User: The target is bis(5'-nucleosyl)-tetraphosphatase [asymmetrical] from Dacinae, or possibly one domain of it.

Target sequence: MAKRAAGLVIFRRIGEQIQYLLLRASYGDFHWSSPKGHVDPGEDDFTTALRETKEEAGYSEEDLIIYHDKKKVLNYKVNDKPKVVIYWLAQLKDPNKEPMLSDEHVEMKWLSKDDAKRTVGYKDNQDMIDEFHEIILKLQ

Starting minibinder, 80 residues: GLSPRQREMVRVIPRLDPMELELLGEVVDDHAAALGIDSTRIVTADDMLAFALRYGEAVPWPKLMRRLARYRAWKARLQQ

Predicted structure:
Amino acid sequence: MAKRAAGLVIFRRIGEQIQYLLLRASYGDFHWSSPKGHVDPGEDDFTTALRETKEEAGYSEEDLIIYHDKKKVLNYKVNDKPKVVIYWLAQLKDPNKEPMLSDEHVEMKWLSKDDAKRTVGYKDNQDMIDEFHEIILKLQ
Amino acid sequence: GLSPRQREMVRVIPRLDPMELELLGEVVDDHAAALGIDSTRIVTADDMLAFALRYGEAVPWPKLMRRLARYRAWKARLQQ
């Protein structure tokens, strides 16, 4: 069975600009990503995404508009073991509510589409950002 | 000398049950991959402790401990 992680791609609107939240891990990953974490025994993916978002960025479900029908599944391998990450799209309701980082992250940024793509680096994550961006443009 | 976190690792890791060791193994796999280290031979509690002591200042120990606490709570509910 593939080991699973879940998270939220969180965006905000600042004027006419759409910005994405990325966090930089303070440990083994060291890469930038949306808030995410491993699915625990007995927990479903969506519950995991909410729990990890609260832990890593300090946002509760009430802070967010979550688009339950807008999700992306990324498949990859770590040491030949299959891994899956599932992301839902979410909008921060109050664009001025700042995240609260845990000790597991050293940095956060709100970035434009192009800057977010450059910062994540991995092709699948870049494609996901493009796909969600197109969705966001149609939400108006 | 061991750091306070390393001393905690020495106390905790050998006492993990099989599922808790699996949860630690997920973290070890991710961290090893990020470091370019082959983790296929990091299998036993002793292997994982050795890895954590060597690379453990960057391992997300507080997050792992919270994960273990959630697992233990879930397991306790199943036994009622």
């Amino acid at each position: 069975m593939a080991k699973r992680a879940a998270g939220l791609v969180i965006f905000r609107r600042i004027g006419e600009q759409i910005q994405y939240l990325l966090l930089r891990a303070s440990y083994g990953d060291f890469h930038w990503s949306s808030p995410k974490g491993h699915v625990d025994p007995g927990e479903d993916d969506f519950t995991t995404a909410l729990r990890e978002t609260k832990e890593e960025a300090g946002y509760s479900e009430e802070d967010l508009i979550i688009y339950h029908d807008k999700k992306k599944v990324l498949n990859y391998k770590v040491n030949d073991k299959p891994k899956v990450v599932i992301y839902w799209l979410a909008q921060l309701k109050d664009p001025n509510k700042e995240p609260m980082l845990s000790d597991e992250h050293v940095e956060m940024k709100w970035l434009s589409k192009d800057d977010a793509k450059r910062t994540v680096g991995y092709k699948d994550n870049q494609d996901m950002i493009d796909e969600f961006h197109e969705i966001i443009l149609k939400l108006q | 000398g061991l750091s306070p976190r390393q001393r905690e690792m020495v106390r905790v890791i050998p006492r993990l049950d099989p599922m808790e060791l699996e949860l630690l193994g997920e973290v070890v796999d991710d961290h090893a991959a990020a470091l370019g280290i082959d983790s296929t031979r990091i299998v036993t509690a002793d292997d994982m402790l050795a890895f954590a002591l060597r690379y453990g200042e960057a391992v997300p120990w507080p997050k792992l401990m919270r994960r273990l606490a959630r697992y233990r709570a879930w397991k306790a509910r199943l036994q009622q």

What is the site like?

Model: It spans strands bearing Lys3, His38 and Lys83, loops bearing Tyr27, Asp40, Pro41, Asn79 and Glu104, and a largely acidic helical patch around Glu55. All structures and effects on binding described here are computed predictions, not measurements.

User: What does the first round's substitution, D30S in helix 2, do?

Model: Predicted affinity falls. Binder Asp30 hydrogen-bonds to target His38 and forms a salt bridge with Lys83. Short, neutral serine makes neither bond and only grazes target His38 and Val78. The starting design remains the parent sequence, the best so far, on which the next substitution is made.

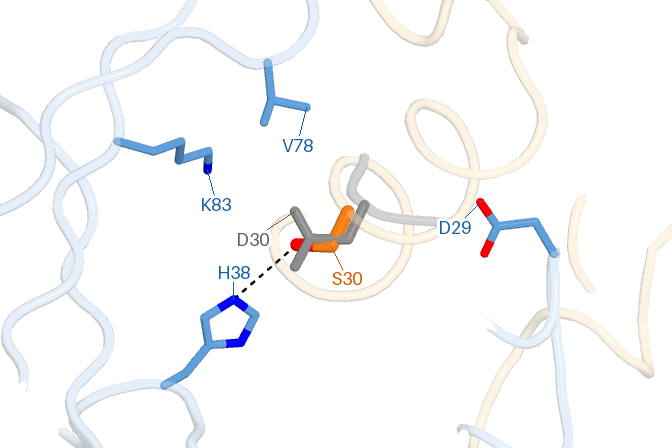
D30S beside target Asp29, His38, Val78 and Lys83, with the old side chain gray, the new one orange and target residues blue. Throughout, dashed lines are the polar contacts of just the one model drawn; some don't hold up in repeat predictions, and the text doesn't count them.

User: And A34P, in the same helix?

Model: It outperforms the start in silico and joins the parent sequence. Alanine rests against target Gly28 and Asp29, proline against Asp29 alone. Binder Val27, Leu35 and Pro62 gain contacts with target His38, Asp29 and Asp103 respectively, though a salt bridge to target Lys81 goes. Proline's constrained backbone may adjust how the binder sits.

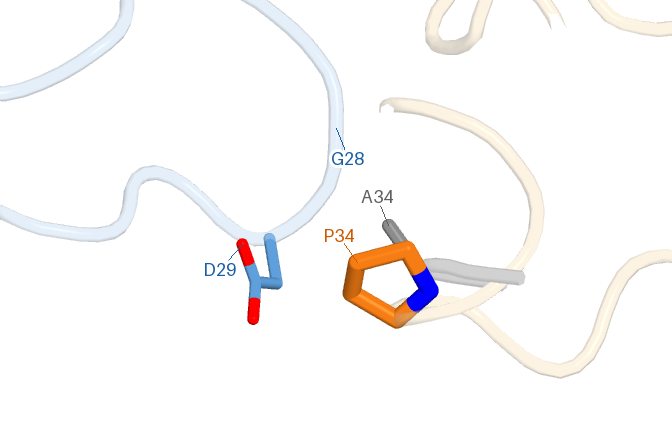
A34P with target Gly28 and Asp29.

User: How does the loop substitution P60F fare?

Model: Predicted affinity falls steeply. Binder Pro60 lies against target Tyr27, while phenylalanine finds no lasting partner. The binder shifts and loses its salt bridge to target Lys83, suggesting that proline helps position more than the loop.

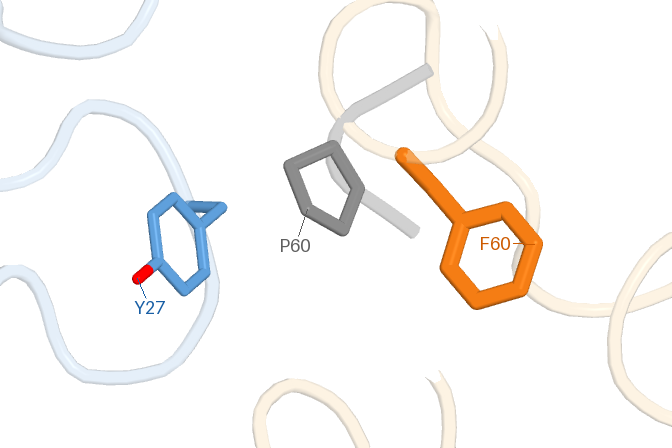
P60F with target Tyr27.

User: What about S39G, in the loop after helix 2?

Model: It is expected to reduce affinity. Binder Ser39 hydrogen-bonds to target Asn79, whereas glycine lacks a hydroxyl and holds no contact. Neighbouring binder Thr40 also leaves Asn79, perhaps because the loop loosens.

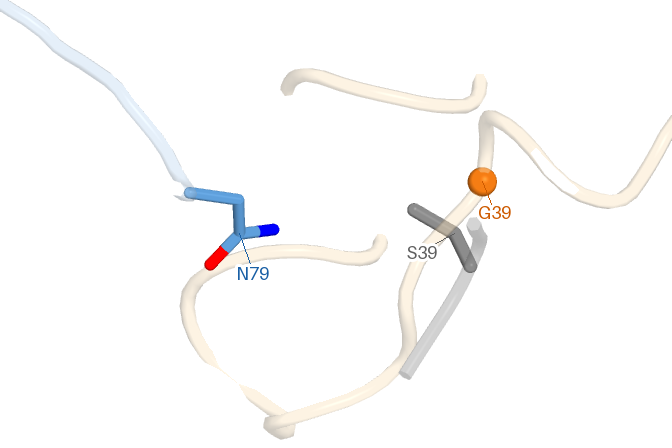
S39G with target Asn79.

User: Does V59I, in the loop beside binder Pro60, matter?

Model: It underperforms the parent sequence in silico. Valine and the larger isoleucine both merely brush target Tyr27, so the local contacts don't explain it. Elsewhere, binder Glu26 and Val27 lose their packing against target His38.

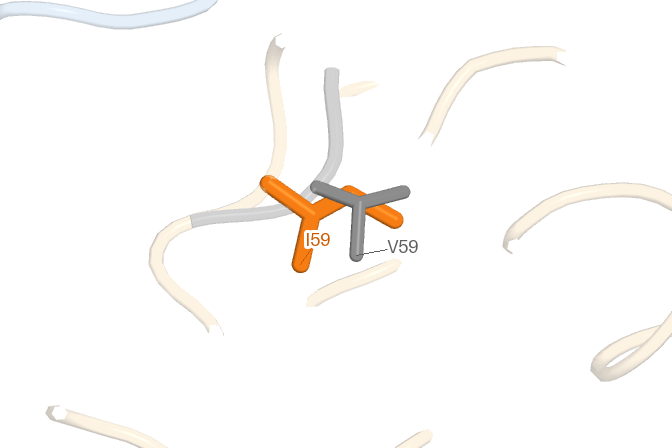
V59I, with no target residue near enough to draw.

User: And R5N, in helix 1?

Model: Predicted affinity is essentially unchanged. Binder Arg5 hydrogen-bonds to target Tyr27 and the shorter asparagine makes no persistent contact, so that bond seems dispensable. The parent sequence keeps arginine.

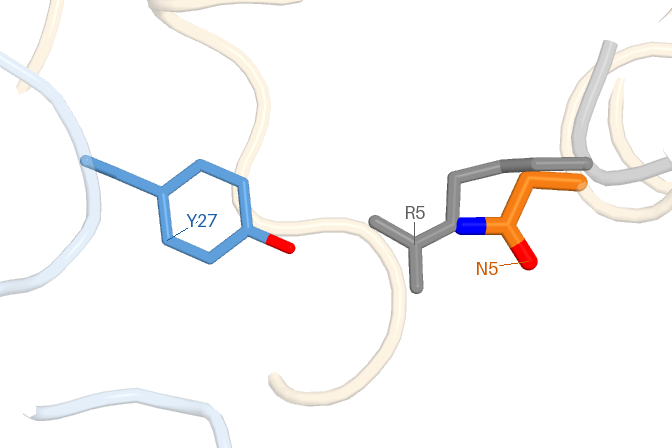
R5N with target Tyr27.

User: What happens with W74Y, in helix 4?

Model: It performs about level in silico, and tryptophan stays. Both aromatic side chains cover target Pro41 and Gly42, where the smaller ring apparently suffices.

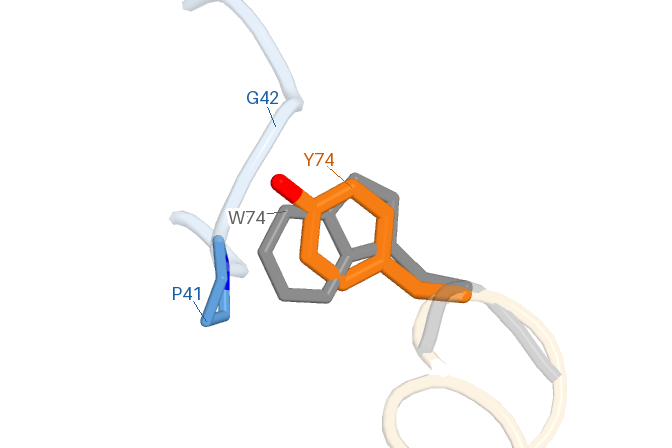
W74Y with target Pro41 and Gly42.

User: How about R70L, one turn earlier?

Model: It is expected to reduce affinity greatly. Binder Arg70 forms salt bridges with target Asp40, Glu52 and Glu55, and lies against Arg51 despite their like charges. With leucine, the binder cannot be placed reliably, so its contacts are unknown. A nonpolar side chain plausibly suits this acidic patch poorly.

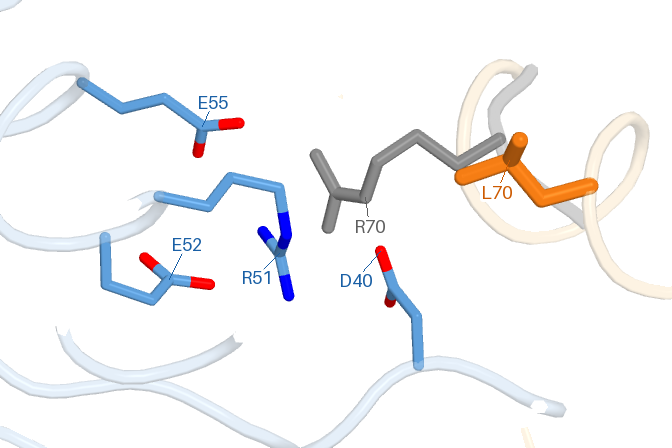
R70L with target Asp40, Arg51, Glu52 and Glu55.

User: What does E26K do in helix 2?

Model: Predicted affinity falls sharply. Binder Glu26 touches target Lys3 and His38, and its backbone hydrogen-bonds to Lys83. Lysine keeps only the Lys3 contact, and binder Glu22 loses its salt bridge to that residue. Repulsion from the target's lysines is a likely cause.

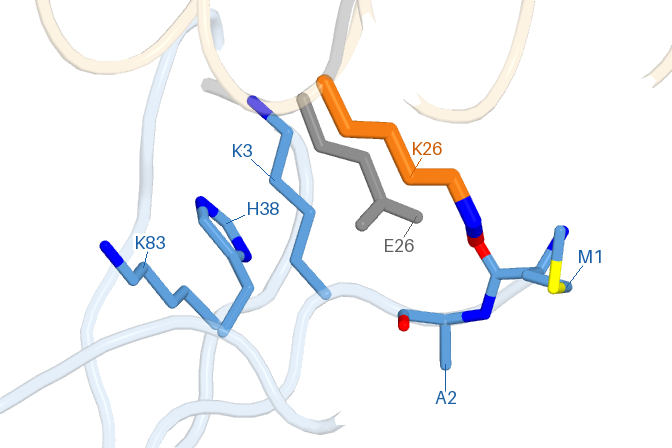
E26K with target Met1, Ala2, Lys3, His38 and Lys83.

User: Back in the loop, what about S39N?

Model: This one underperforms in silico. Like serine, asparagine hydrogen-bonds to target Asn79, so the contacts offer no explanation. Together with the glycine round, it hints that both size and bonding matter here.

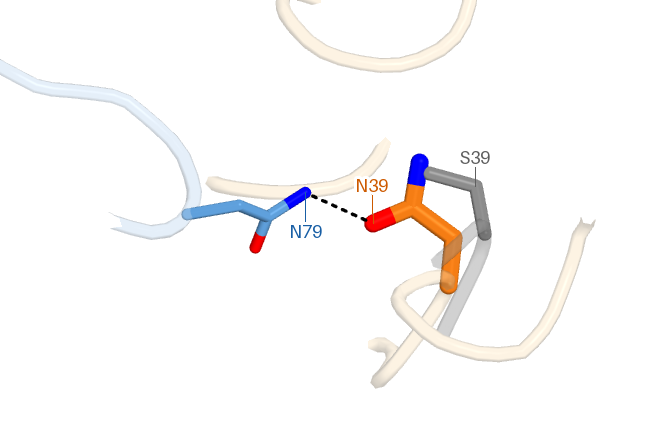
S39N with target Asn79.

User: And R70N, in helix 4?

Model: It underperforms by a wide margin in silico. Asparagine hydrogen-bonds to target Asp40 and Glu55, but arginine's salt bridges are gone, as is the one from binder Arg66 to target Asp103. Given leucine's result too, the position appears to need positive charge and reach.

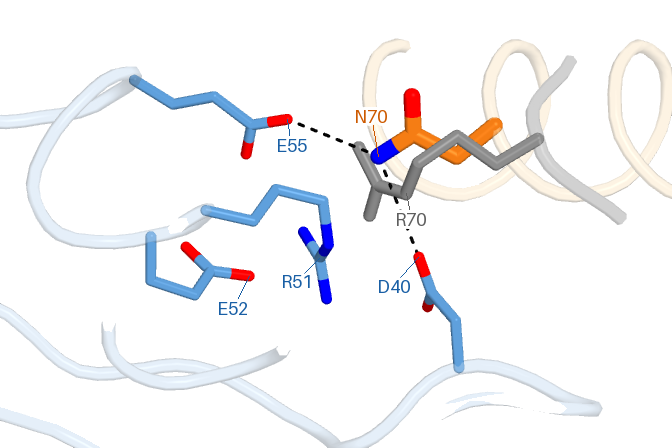
R70N with target Asp40, Arg51, Glu52 and Glu55.

User: How does L23F, in helix 2, compare?

Model: Predicted affinity falls. Both side chains sit against target Pro41, but binder Glu22 loses its salt bridge to target Lys3, and binder Glu26 its packing against target Lys3 and His38. New contacts form, including binder Asp30 with Lys3, so the bulkier ring may nudge the helix into a poorer fit.

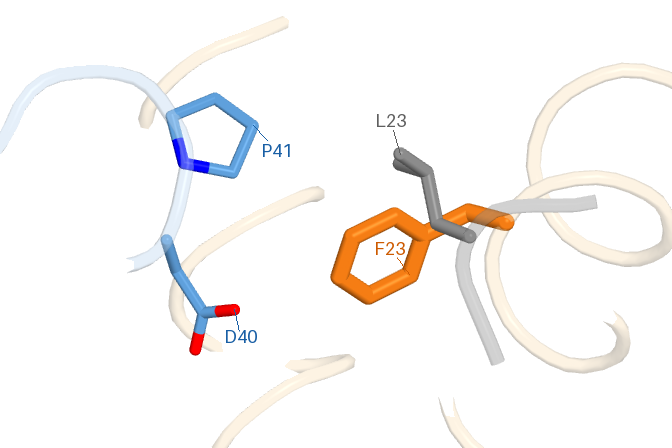
L23F with target Asp40 and Pro41, the old binder overlaid on the new pose.

User: What about P60L, in the loop?

Model: It is expected to reduce affinity. Leucine loses proline's contact with target Tyr27, although binder Val59 now meets that ring. Hydrophobicity alone seems no replacement for proline's shape.

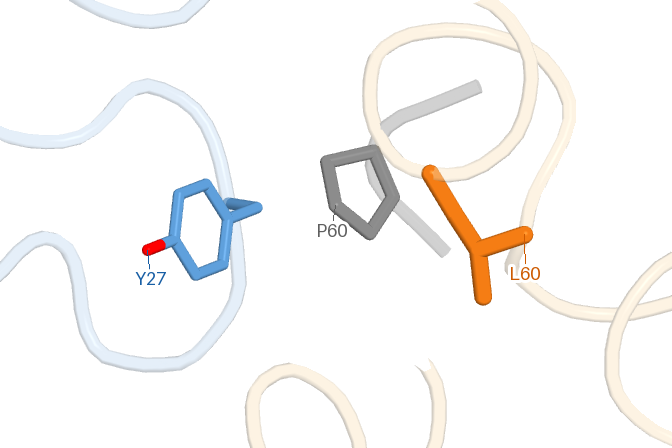
P60L with target Tyr27.

User: And E26S, in helix 2?

Model: It underperforms the parent sequence in silico. Serine keeps the backbone hydrogen bond to target Lys83 and bonds to it through its side chain too, but gives up glutamate's packing against Lys3 and His38. The penalty is milder than with lysine, consistent with removing a charge rather than reversing it.

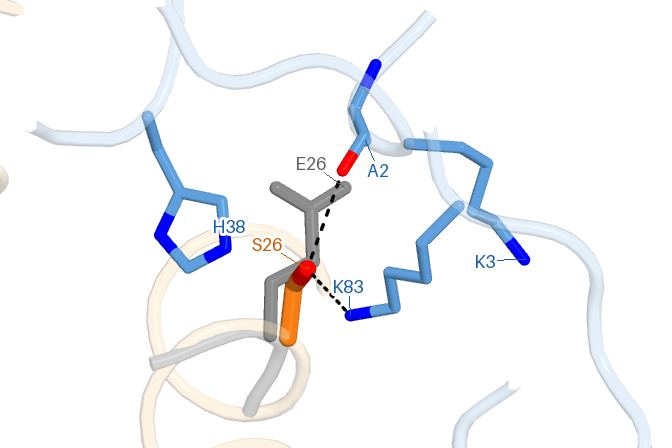
E26S with target Ala2, Lys3, His38 and Lys83.

User: What comes of P60M, in the loop?

Model: Predicted affinity falls. Flexible methionine fails to hold target Tyr27, the binder moves, and the salt bridge to target Lys83 breaks. As with phenylalanine and leucine, the loop probably misses proline's rigidity.

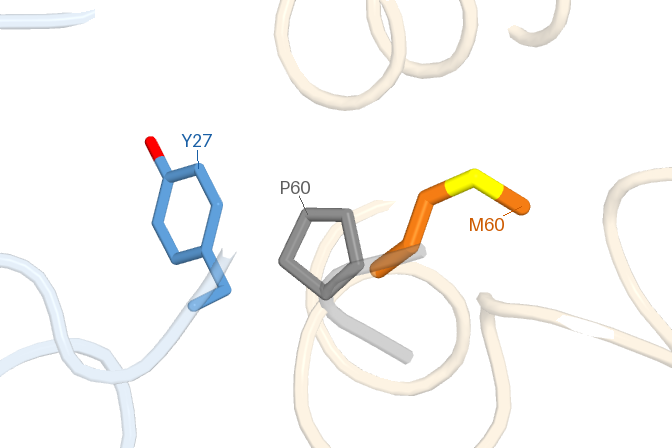
P60M with target Tyr27.

User: How does V27K fare in helix 2?

Model: It underperforms severely in silico. Lysine retains valine's packing against target His38 and adds a hydrogen bond to it. However, binder Glu26 leaves His38, and binder Arg66 and Arg70 lose packing with target Glu104 and a salt bridge with Glu52, respectively. Positive charge may be unwelcome on a face that meets the target's lysines.

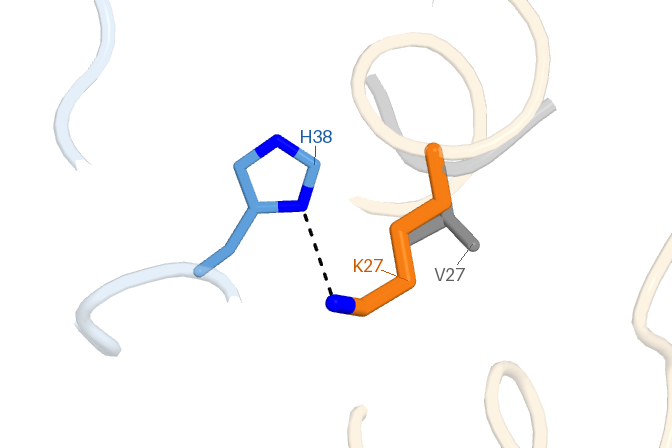
V27K with target His38.

User: What about R67N, in helix 4?

Model: A large fall in predicted affinity follows. Binder Arg67 lies along target His38, hydrogen-bonds to the Val39 backbone and pairs with Asp40. Asparagine, presumably too short and lacking the charge, keeps none of this, and binder Leu23 also comes off target Pro41.

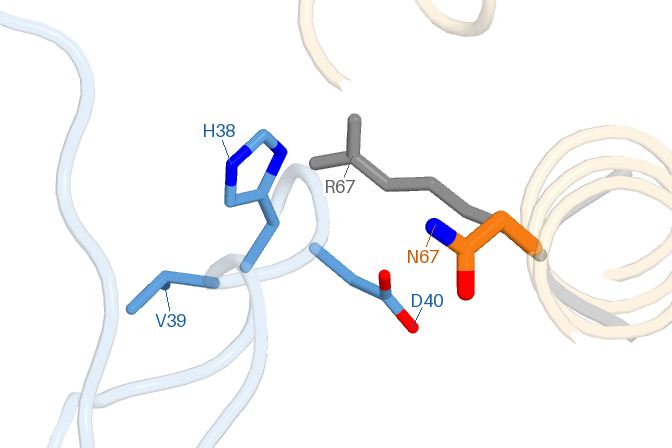
R67N with target His38, Val39 and Asp40.

User: And V27E, in helix 2?

Model: It is expected to enhance affinity and enters the parent sequence. Glutamate preserves valine's packing against target His38 and adds a hydrogen bond, though binder Glu26 loses His38 and binder Arg70 loses target Glu52. Lysine also bonds to His38, so the difference probably lies in charge, with an acid better suited to this basic part of the target.

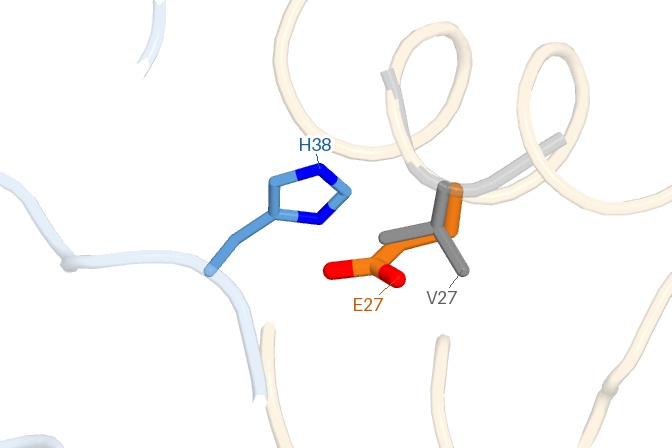
V27E with target His38.

User: Which design is best overall?

Model: The one carrying A34P and V27E, which far outperforms the start in silico and has a confidently predicted interface.

Final sequence: GLSPRQREMVRVIPRLDPMELELLGEEVDDHAAPLGIDSTRIVTADDMLAFALRYGEAVPWPKLMRRLARYRAWKARLQQ

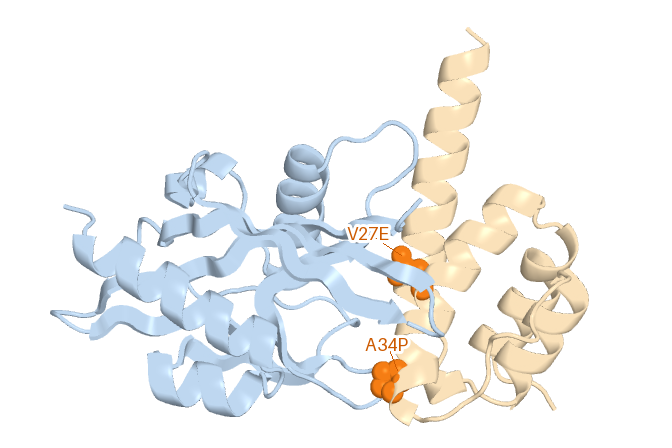
The final complex, with the target pale blue, the binder pale orange and the A34P and V27E side chains as orange spheres.

User: What does this target want from a binder?

Model: The predictions favor two oppositely charged faces. On binder helix 2, the acidic Glu22, Glu26, Glu27 and Asp30 meet target Lys3, His38 and Lys83. On helix 4, the long, positive Arg67 and Arg70 reach target Asp40, with Arg70 also engaging Glu55. Binder Lys63 and Arg66 pair with nearby target acids, though neither is tested by substitution.

They also favor proline at binder positions 34 and 60, serine at 39 and valine at 59. Against target Pro41, leucine is preferred to phenylalanine at binder position 23, while tryptophan and tyrosine serve about equally at 74.

They disfavor lysine at binder positions 26 and 27, serine in place of the acids at 26 and 30, and shorter, neutral replacements for Arg67 or Arg70, even where the new side chain makes a hydrogen bond.